# Substitutions in a nanobody modeled against a SnoaL-like protein

The target is a SnoaL-like domain-containing protein from Pseudomonadota.

Target sequence: MNVIKKRFLVGFCLLSITSIVAAKDLTPRNLTQEEENRALVINFYDNFFNKHQVDVATKTLAEDYKQHNPYVPDGRSPAITYFEGFFKENPQSSAKIIRSSVDGDIVWLHVHSKVNNDDLGKAVVDIFRVKDGKIVEHWDVIQNVPEHAENSNTMF

Starting nanobody, numbered sequentially along the chain: QVQLQESGGGLVQAGGSLRLSCAASGTTFSKNTVGWYRQAPGKERELVAGIYSNGSTSYADSVKGRFTISRDNAKNTVYLQMNSLKPEDTAVYYCAVFRPVGDNYRQFVAYWGQGTQVTVSS

Here is the predicted structure of the unmutated complex.
Amino acid sequence: MNVIKKRFLVGFCLLSITSIVAAKDLTPRNLTQEEENRALVINFYDNFFNKHQVDVATKTLAEDYKQHNPYVPDGRSPAITYFEGFFKENPQSSAKIIRSSVDGDIVWLHVHSKVNNDDLGKAVVDIFRVKDGKIVEHWDVIQNVPEHAENSNTMF
Amino acid sequence: QVQLQESGGGLVQAGGSLRLSCAASGTTFSKNTVGWYRQAPGKERELVAGIYSNGSTSYADSVKGRFTISRDNAKNTVYLQMNSLKPEDTAVYYCAVFRPVGDNYRQFVAYWGQGTQVTVSS
């Protein structure tokens, strides 16, 4: 009786651990939707920041999209106006997407942003939320590319 | 500390003209992107015309050839000359200035005027 109780307790603990792991996997990712989200963001980003086609924002950004950069206002209209001027003044401006990632409705871009071909530029992580085929939220983290580095690996 | 004051709106017959003015304090229009926007009831605010620090301009397709944006640096004032007005030009018109923030040219702040009503009757 005591040996059976010990084996049952060990079996129950193993089943509990297995059940917890299995329960965490009961809600599988929607990989098709994630790839659609990633593609939407990449297409928007390239057309806007590399082709300087600011009108793509009227189709892809929500009118009232939420901005989390403390130095950038909410909404697509201010973004369109500012960047239209910036791109006219800086026709070589670019934002090369180095890599991307997606997790659910959040898309992450690692970017080398330059004002022109001679600019060392900035390393940018741009983060977007997609809802109903539109970009509804944006965050970023921005670091200058220095003239001097303590290693030879680049920031990209 | 940035203040924008718009003037020149009003009621006009179709085919008529108006000149909007936007005077600024606390910032310099010559160093910044300045835009005229409009918003009709139930529609999103749209860019009508922009003037940039290098003096170049841009226009929405719906107003090209009819509207002209200009800048008087001595008065720190931006104008919108609106000719051949149409009923679809009826909106509240806003002046806005967009100023870069910090050393990151992808960061900016927008300052808006209060708006001036333009009404074009048929």
């Amino acid at each position: 009786m005591n040996v059976i109780k010990k084996r049952f307790l060990v079996g129950f603990c193993l089943l509990s651990i297995t059940s917890i792991v299995a329960a965490k996997d009961l809600t599988p990712r929607n990989l098709t939707q994630e790839e659609e989200n990633r593609a939407l963001v990449i297409n928007f980003y390239d057309n806007f920041f590399n082709k300087h086609q600011v009108d793509v924002a009227t189709k892809t950004l929500a009118e009232d999209y939420k901005q989390h950069n403390p130095y950038v206002p909410d909404g697509r209209s201010p973004a369109i106006t500012y960047f239209e001027g910036f791109f006219k003044e800086n026709p070589q401006s670019s934002a090369k997407i180095i890599r991307s990632s997606v997790d659910g409705d959040i898309v992450w871009l690692h970017v080398h942003s330059k004002v022109n071909n001679d600019d060392l530029g900035k390393a940018v992580v741009d983060i977007f939320r997609v809802k109903d085929g539109k970009i509804v939220e944006h965050w970023d983290v921005i670091q200058n590319v220095p003239e001097h580095a303590e290693n030879s690996n680049t920031m990209f | 500390q940035v203040q924008l004051q718009e003037s020149g709106g009003g009621l006009v017959q179709a085919g008529g003209s108006l000149r909007l003015s936007c005077a600024a304090s606390g910032t310099t229009f010559s160093k910044n992107t300045v835009g005229w926007y409009r918003q009709a009831p139930g529609k999103e605010r749209e860019l009508v015309a922009g003037i940039y620090s290098n003096g170049s301009t841009s226009y929405a397709d719906s107003v090209k050839g009819r509207f002209t944006i200009s800048r008087d640096n001595a008065k720190n004032t931006v104008y919108l000359q609106m000719n051949s007005l149409k009923p679809e030009d009826t909106a509240v018109y806003y002046c806005a200035v967009f100023r870069p923030v910090g050393d990151n040219y992808r960061q900016f702040v927008a300052y808006w005027g209060q708006g001036t009503q333009v009404t074009v009757s048929s």

All structures and effects on binding are computed predictions, and none has been checked by experiment.

## CDR2 and the CDR3 contacts around target Tyr71

The first mutant combines Tyr52Glu in CDR2 with Phe108Leu in CDR3. Binder Tyr52 lies against target helix residues Gly85, Lys88 and Glu89, while binder Phe108 pairs backbones with target Tyr71 and sits among target Val72, Pro73, Pro78, Ala79 and Tyr82. The mutant scores far below the parent sequence, meaning the best design so far. It cannot be placed reliably on the target, and the loss of either ring could be responsible.

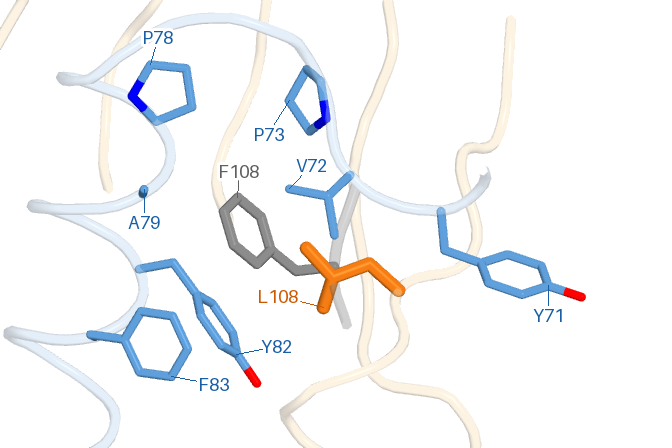
Phe108Leu is shown near target Tyr71, Pro78 and Tyr82, with the old side chain gray, the new one orange and target residues blue. The close-ups each come from a single predicted structure, whose polar contacts are dashed; the description keeps to bonds found in a majority of the models.

Tyr52Arg alone replaces the ring lying over target Gly85, Lys88 and Glu89. This mutant scores below the parent sequence, and its binding mode is uncertain. A flexible, positively charged side chain may be a poor match for the helix surface beside target Lys88.

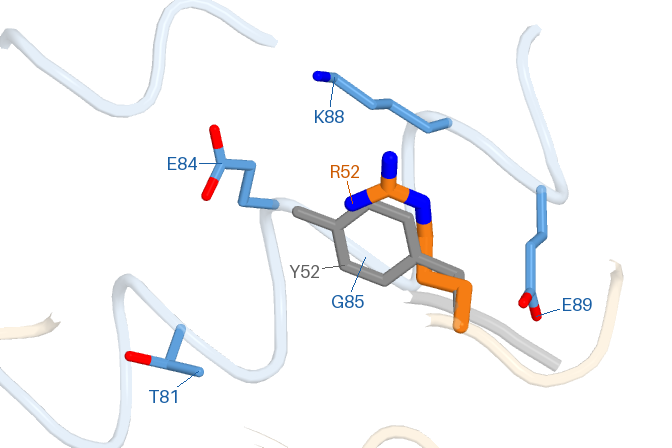
Tyr52Arg is shown with target Glu84, Gly85, Lys88 and Glu89.

In CDR3, Arg99Glu changes a residue with no consistent target contact, and Gln107Tyr replaces one that hydrogen-bonds to target Asn69 and touches Tyr71, Val72 and Ile142. The pair scores about level with the parent sequence and is not kept. Binder Tyr107 loses the hydrogen bond but still meets target Asn69, Tyr71 and Ile142, so its larger surface may compensate. Binder Glu99 finds no steady partner.

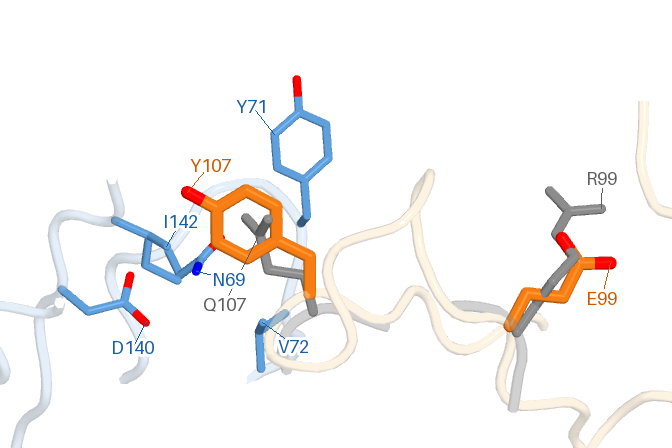
Gln107Tyr and Arg99Glu are shown with target Asn69, Tyr71 and Ile142.

Ser58Val alters a CDR2 residue that only grazes target Glu84 and Lys88. It scores below the parent sequence. The valine remains at the fringe of target Glu84, and although other binder residues gain contacts, a nonpolar group probably suits these charged surroundings poorly.

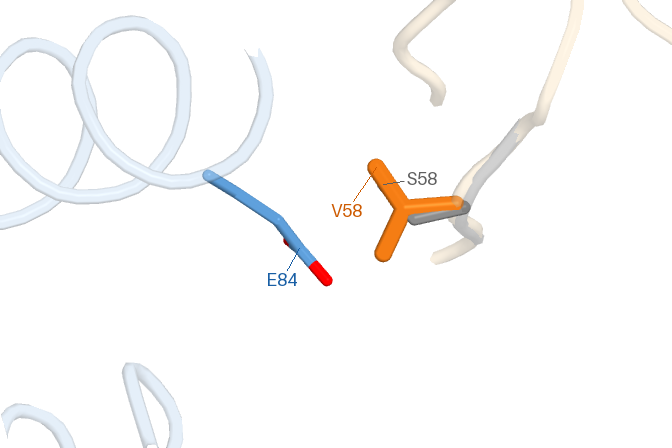
Ser58Val is shown beside target Glu84, with the old binder laid onto the new pose.

Phe108Tyr adds a hydroxyl to the ring lodged among target Val72, Pro73, Pro78, Ala79 and Tyr82. Scoring above the parent sequence, it is carried forward. Binder Tyr108 preserves those contacts and the backbone pairing with target Tyr71, and adds a hydrogen bond to the backbone of target Ala79. That bond likely explains the gain, although contacts also shift elsewhere, with binder Tyr52 now hydrogen-bonding to target Glu84.

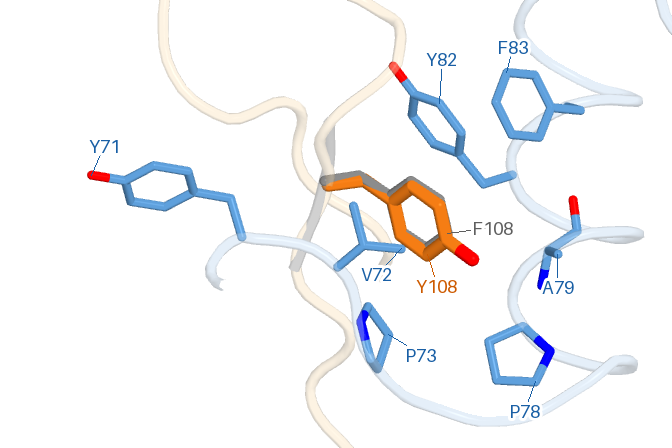
Phe108Tyr is shown among target Pro73, Pro78, Ala79 and Tyr82.

The next mutant pairs Tyr108Phe, at the residue bonded to target Ala79, with Val109Ile, at a CDR3 neighbor that brushes target Tyr71 and Pro73. It scores below the parent sequence. The ring keeps its packing without the Ala79 bond, and binder Ile109 stays peripheral. The missing hydroxyl is the likely cause, given the preceding result, but the isoleucine may contribute.

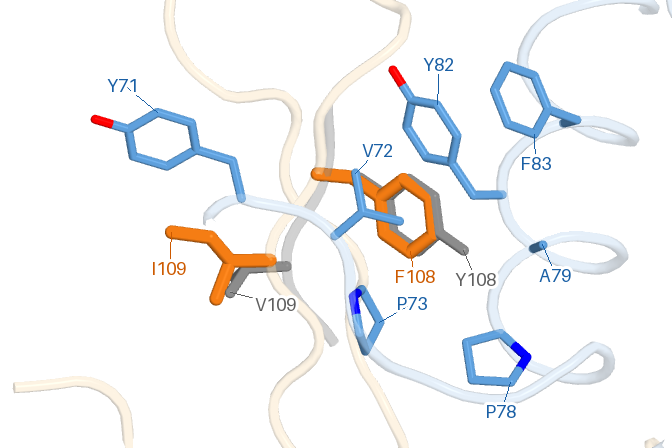
Tyr108Phe and Val109Ile are shown with target Tyr71, Pro73 and Ala79.

Tyr52Phe removes the hydroxyl from a residue that hydrogen-bonds to target Glu84 and rests on Gly85 and Lys88. The result scores far below the parent sequence. No dependable model of the complex emerges, which suggests that this parent relies on a polar link to target Glu84 to position CDR2.

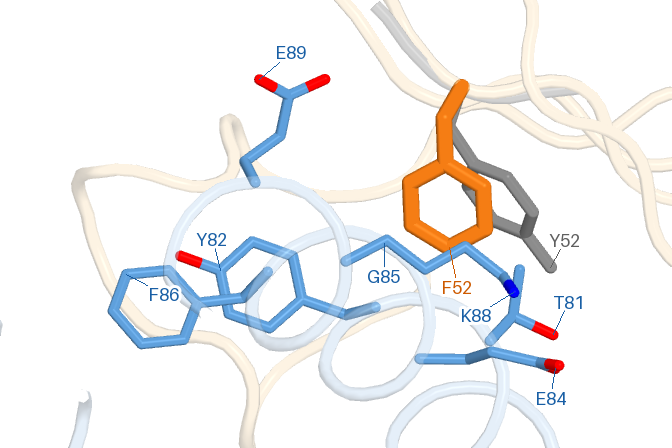
Tyr52Phe is laid onto the earlier design's pose, near target Glu84, Gly85 and Lys88.

## CDR3 at the target strands, and binder position 58

Ser58Ile, at the edge of target Glu84, comes with Asn104Asp, at a CDR3 residue touching target strand residue Lys122. Together they score below the parent sequence. Binder Ile58 adds no contact, Asp104 meets target Lys122 and Ile142 without a salt bridge, and binder Arg106 loses its hydrogen bond to target Ser113. A nonpolar residue at position 58 may again be unfavorable, but the effects cannot be separated.

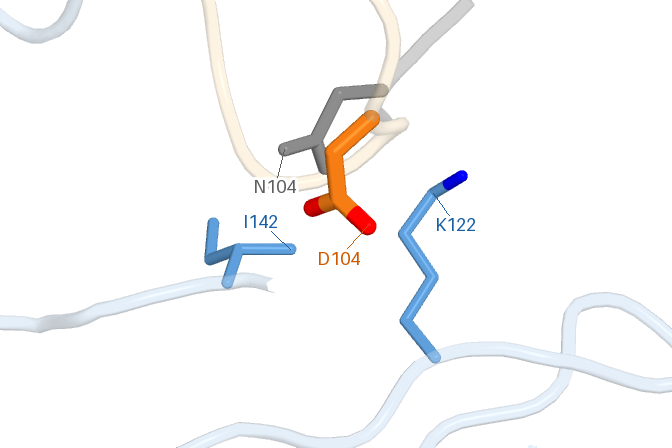
Asn104Asp is shown with target Lys122 and Ile142.

Gln107Phe and Tyr108Phe replace side chains that hydrogen-bond to target Asn69 and Ala79, respectively. This mutant scores far below the parent sequence. Both rings contact the target, but both bonds disappear. The Asn69 bond alone is unlikely to explain the drop, since the Gln107Tyr mutant also lacks it, so the combined loss of polar groups may be what matters.

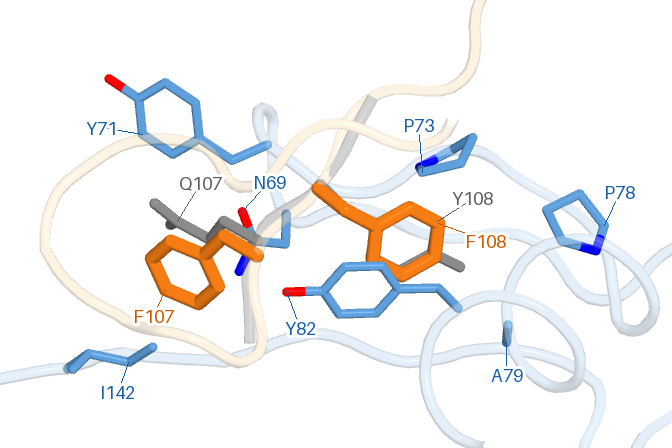
Gln107Phe and Tyr108Phe are shown with target Asn69, Tyr71, Ala79 and Ile142.

Asp103Trp and Arg106Lys both fall in CDR3. Binder Asp103 skims target Lys122 and Asn144, whereas binder Arg106 hydrogen-bonds to target Tyr45 and Ser113, touches Val124 and forms a salt bridge with Asp126. The pair scores far below the parent sequence and has no trustworthy placement. Lysine may fail to reproduce arginine's spread of hydrogen bonds, or tryptophan may crowd the loop.

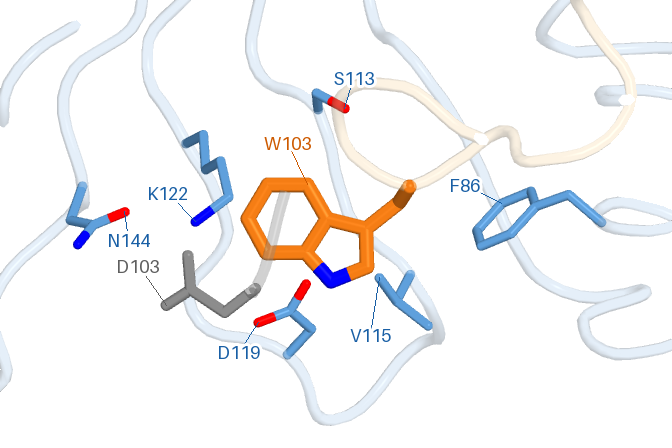
Asp103Trp is laid onto the earlier design's pose, near target Lys122 and Asn144.

Ser58Thr, again bordering target Glu84, accompanies Tyr105Gln. Binder Tyr105 contacts target Phe83, Phe86 and Val115, hydrogen-bonds to Ser113 and bonds through its backbone to Tyr82. The mutant scores about the same as the parent sequence, which stays in place. Binder Thr58 remains marginal, while Gln105 retains only the backbone bond and contact with target Phe86. Added packing by binder Gln107 and Tyr108 may offset the losses.

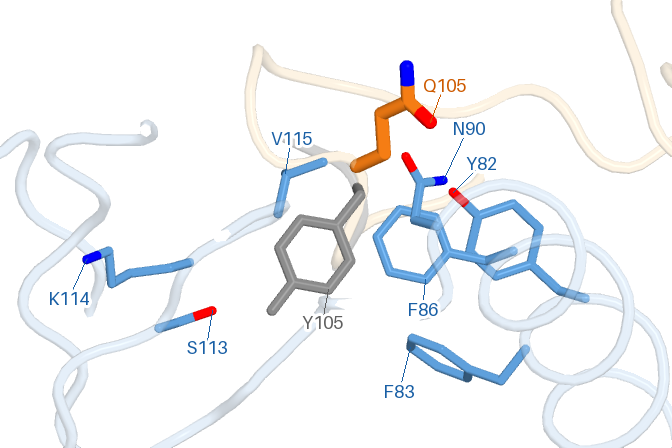
Tyr105Gln is shown with target Tyr82, Phe86, Ser113 and Val115.

## CDR1 and CDR2 along the target helix

Tyr52Phe is now combined with Ser58Arg. In the parent sequence, binder Tyr52 hydrogen-bonds to target Glu84, which binder Ser58 scarcely reaches. The combination scores above the parent sequence, and both substitutions are kept. Binder Phe52 lies over target Glu84, Gly85 and Lys88, while binder Arg58 forms salt bridges with target Asp55 and Glu84. Because Tyr52Phe alone scores far below the same parent, the arginine accounts for the reversal, probably by replacing the polar link to the helix.

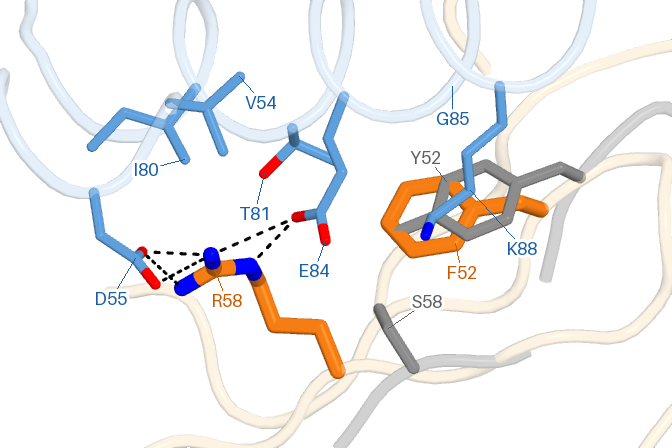
Tyr52Phe and Ser58Arg are shown with target Asp55, Glu84, Gly85 and Lys88.

Thr33Gln lengthens a CDR1 residue resting on target Thr81, and Ser56Trp enlarges a CDR2 residue in glancing contact with target Lys88. This mutant scores far below the parent sequence, with its position on the target unresolved. Either larger side chain could keep the binder from settling against the helix.

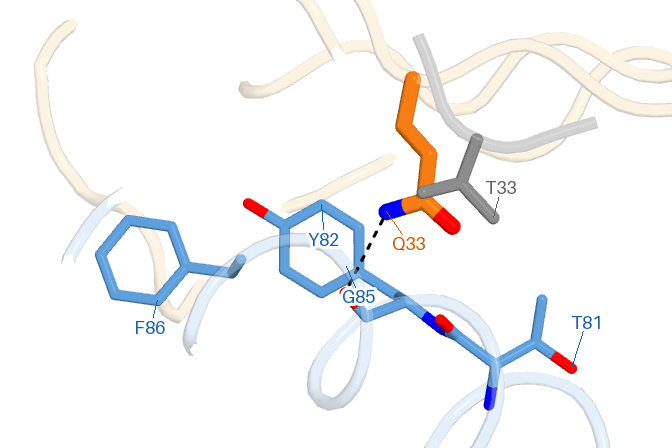
Thr33Gln is shown with target Thr81, Tyr82, Gly85 and Phe86.

## CDR3 between the target helices and strands

Arg106Tyr replaces the binder's partner for target Tyr45, Ser113 and Asp126, while Tyr108Phe alters its partner for target Ala79. The pair scores below the parent sequence. Binder Tyr106 touches target Phe49, Phe83 and Ser113 without the former hydrogen bonds or salt bridge, and the Ala79 bond is also lost. Aromatic packing apparently does not make up for these polar contacts.

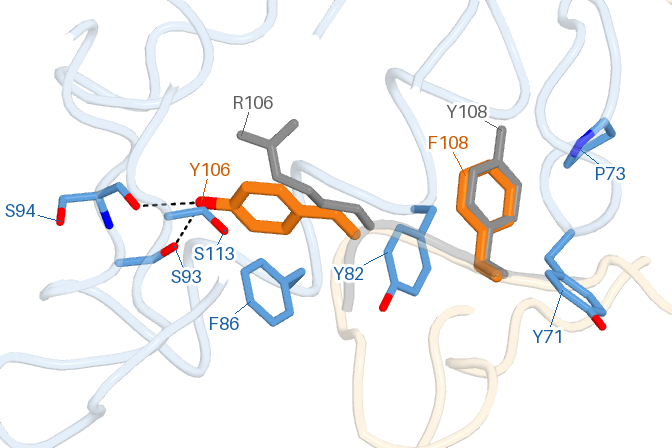
Arg106Tyr and Tyr108Phe are shown with target Tyr71, Tyr82, Phe86 and Ser113.

Tyr105Phe takes the hydroxyl from a residue bonded to target Ser113 and seated against Phe83, Phe86 and Val115. It scores roughly on par with the parent sequence and is not adopted. The ring contacts and the backbone bond to target Tyr82 persist, suggesting that this residue's bond to Ser113 contributes little.

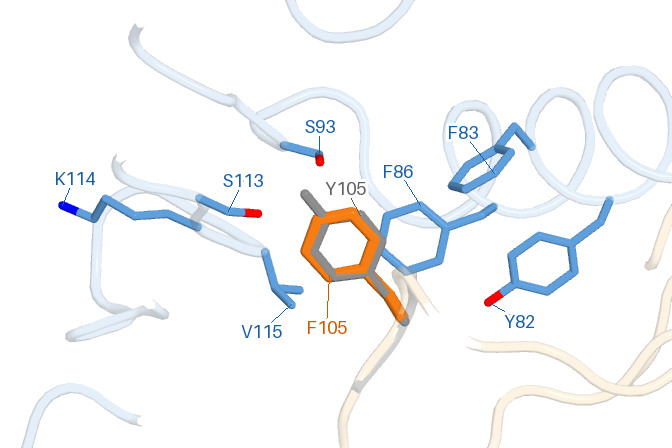
Tyr105Phe is shown with target Phe83, Phe86, Ser113 and Val115.

Asn104Glu changes the residue lying against target Lys122, and Val109Ala trims one that lightly meets target Tyr71. This mutant scores above the parent sequence and replaces it. Binder Glu104 forms a salt bridge with target Lys122 and touches Ile142, binder Asp103 gains a backbone hydrogen bond to that lysine, and binder Ala109 stays peripheral. Glutamate may reach the lysine better than the shorter aspartate, although neither substitution is tested alone.

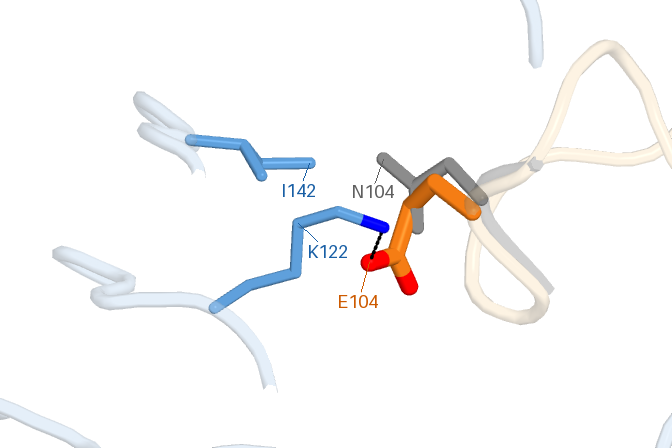
Asn104Glu is shown with target Lys122 and Ile142.

Arg106Asn shortens and neutralizes the side chain that hydrogen-bonds to target Tyr45 and pairs with Asp126. It scores far below the parent sequence. Binder Asn106 bonds to target Ser113 instead, and neighboring CDR3 residues lose contacts. Arginine's reach and charged guanidinium group therefore appear to help anchor the loop.

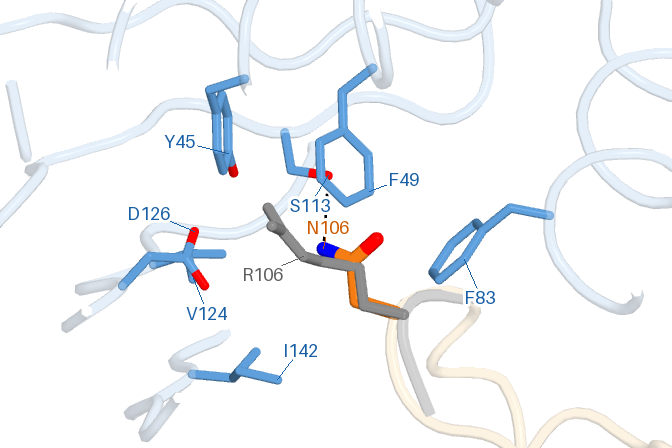
Arg106Asn is shown with target Tyr45, Ser113 and Asp126.

## The whole interface

The best design carries Tyr52Phe, Ser58Arg, Asn104Glu, Phe108Tyr and Val109Ala. It scores far above the starting nanobody, and its interface is predicted with confidence.

Final sequence: QVQLQESGGGLVQAGGSLRLSCAASGTTFSKNTVGWYRQAPGKERELVAGIFSNGSTRYADSVKGRFTISRDNAKNTVYLQMNSLKPEDTAVYYCAVFRPVGDEYRQYAAYWGQGTQVTVSS

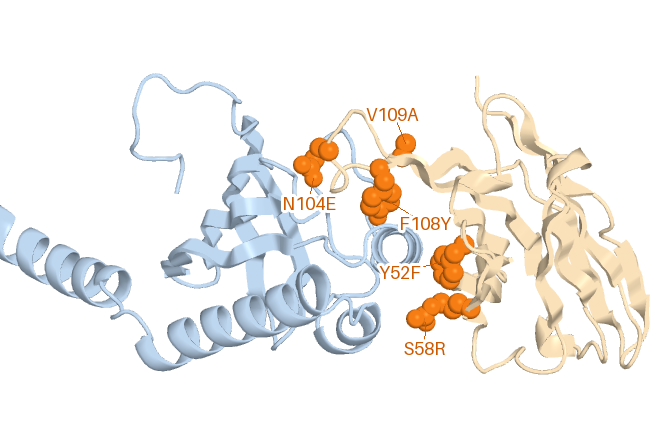
The final complex shows the target in pale blue, the binder in pale orange and the side chains that differ from the start as orange spheres.

The predictions favor a CDR3 that combines aromatic packing with well-placed polar groups. Binder position 108 prefers tyrosine, which fits between target Pro73 and Tyr82 and bonds to the Ala79 backbone. Position 106 prefers arginine, facing target Tyr45 and Asp126. Glutamate at 104, opposite target Lys122, is favored together with alanine at 109. Position 105 is more permissive, and 107 tolerates tyrosine alongside Arg99Glu.

Along the target helix, the models favor an aromatic ring at binder position 52 plus a polar link to target Glu84, best supplied here by binder Arg58, which also reaches target Asp55. Binder Tyr37, Ser53 and Phe98 contact this helical stretch too, but their alternatives are untested.

The predictions disfavor replacing binder Arg106, removing the hydroxyl at 108, placing branched nonpolar residues at 58, charging position 52, or using Phe52 without Arg58. Extra bulk at 33, 56 and 103 also looks risky, though that evidence comes only from paired substitutions.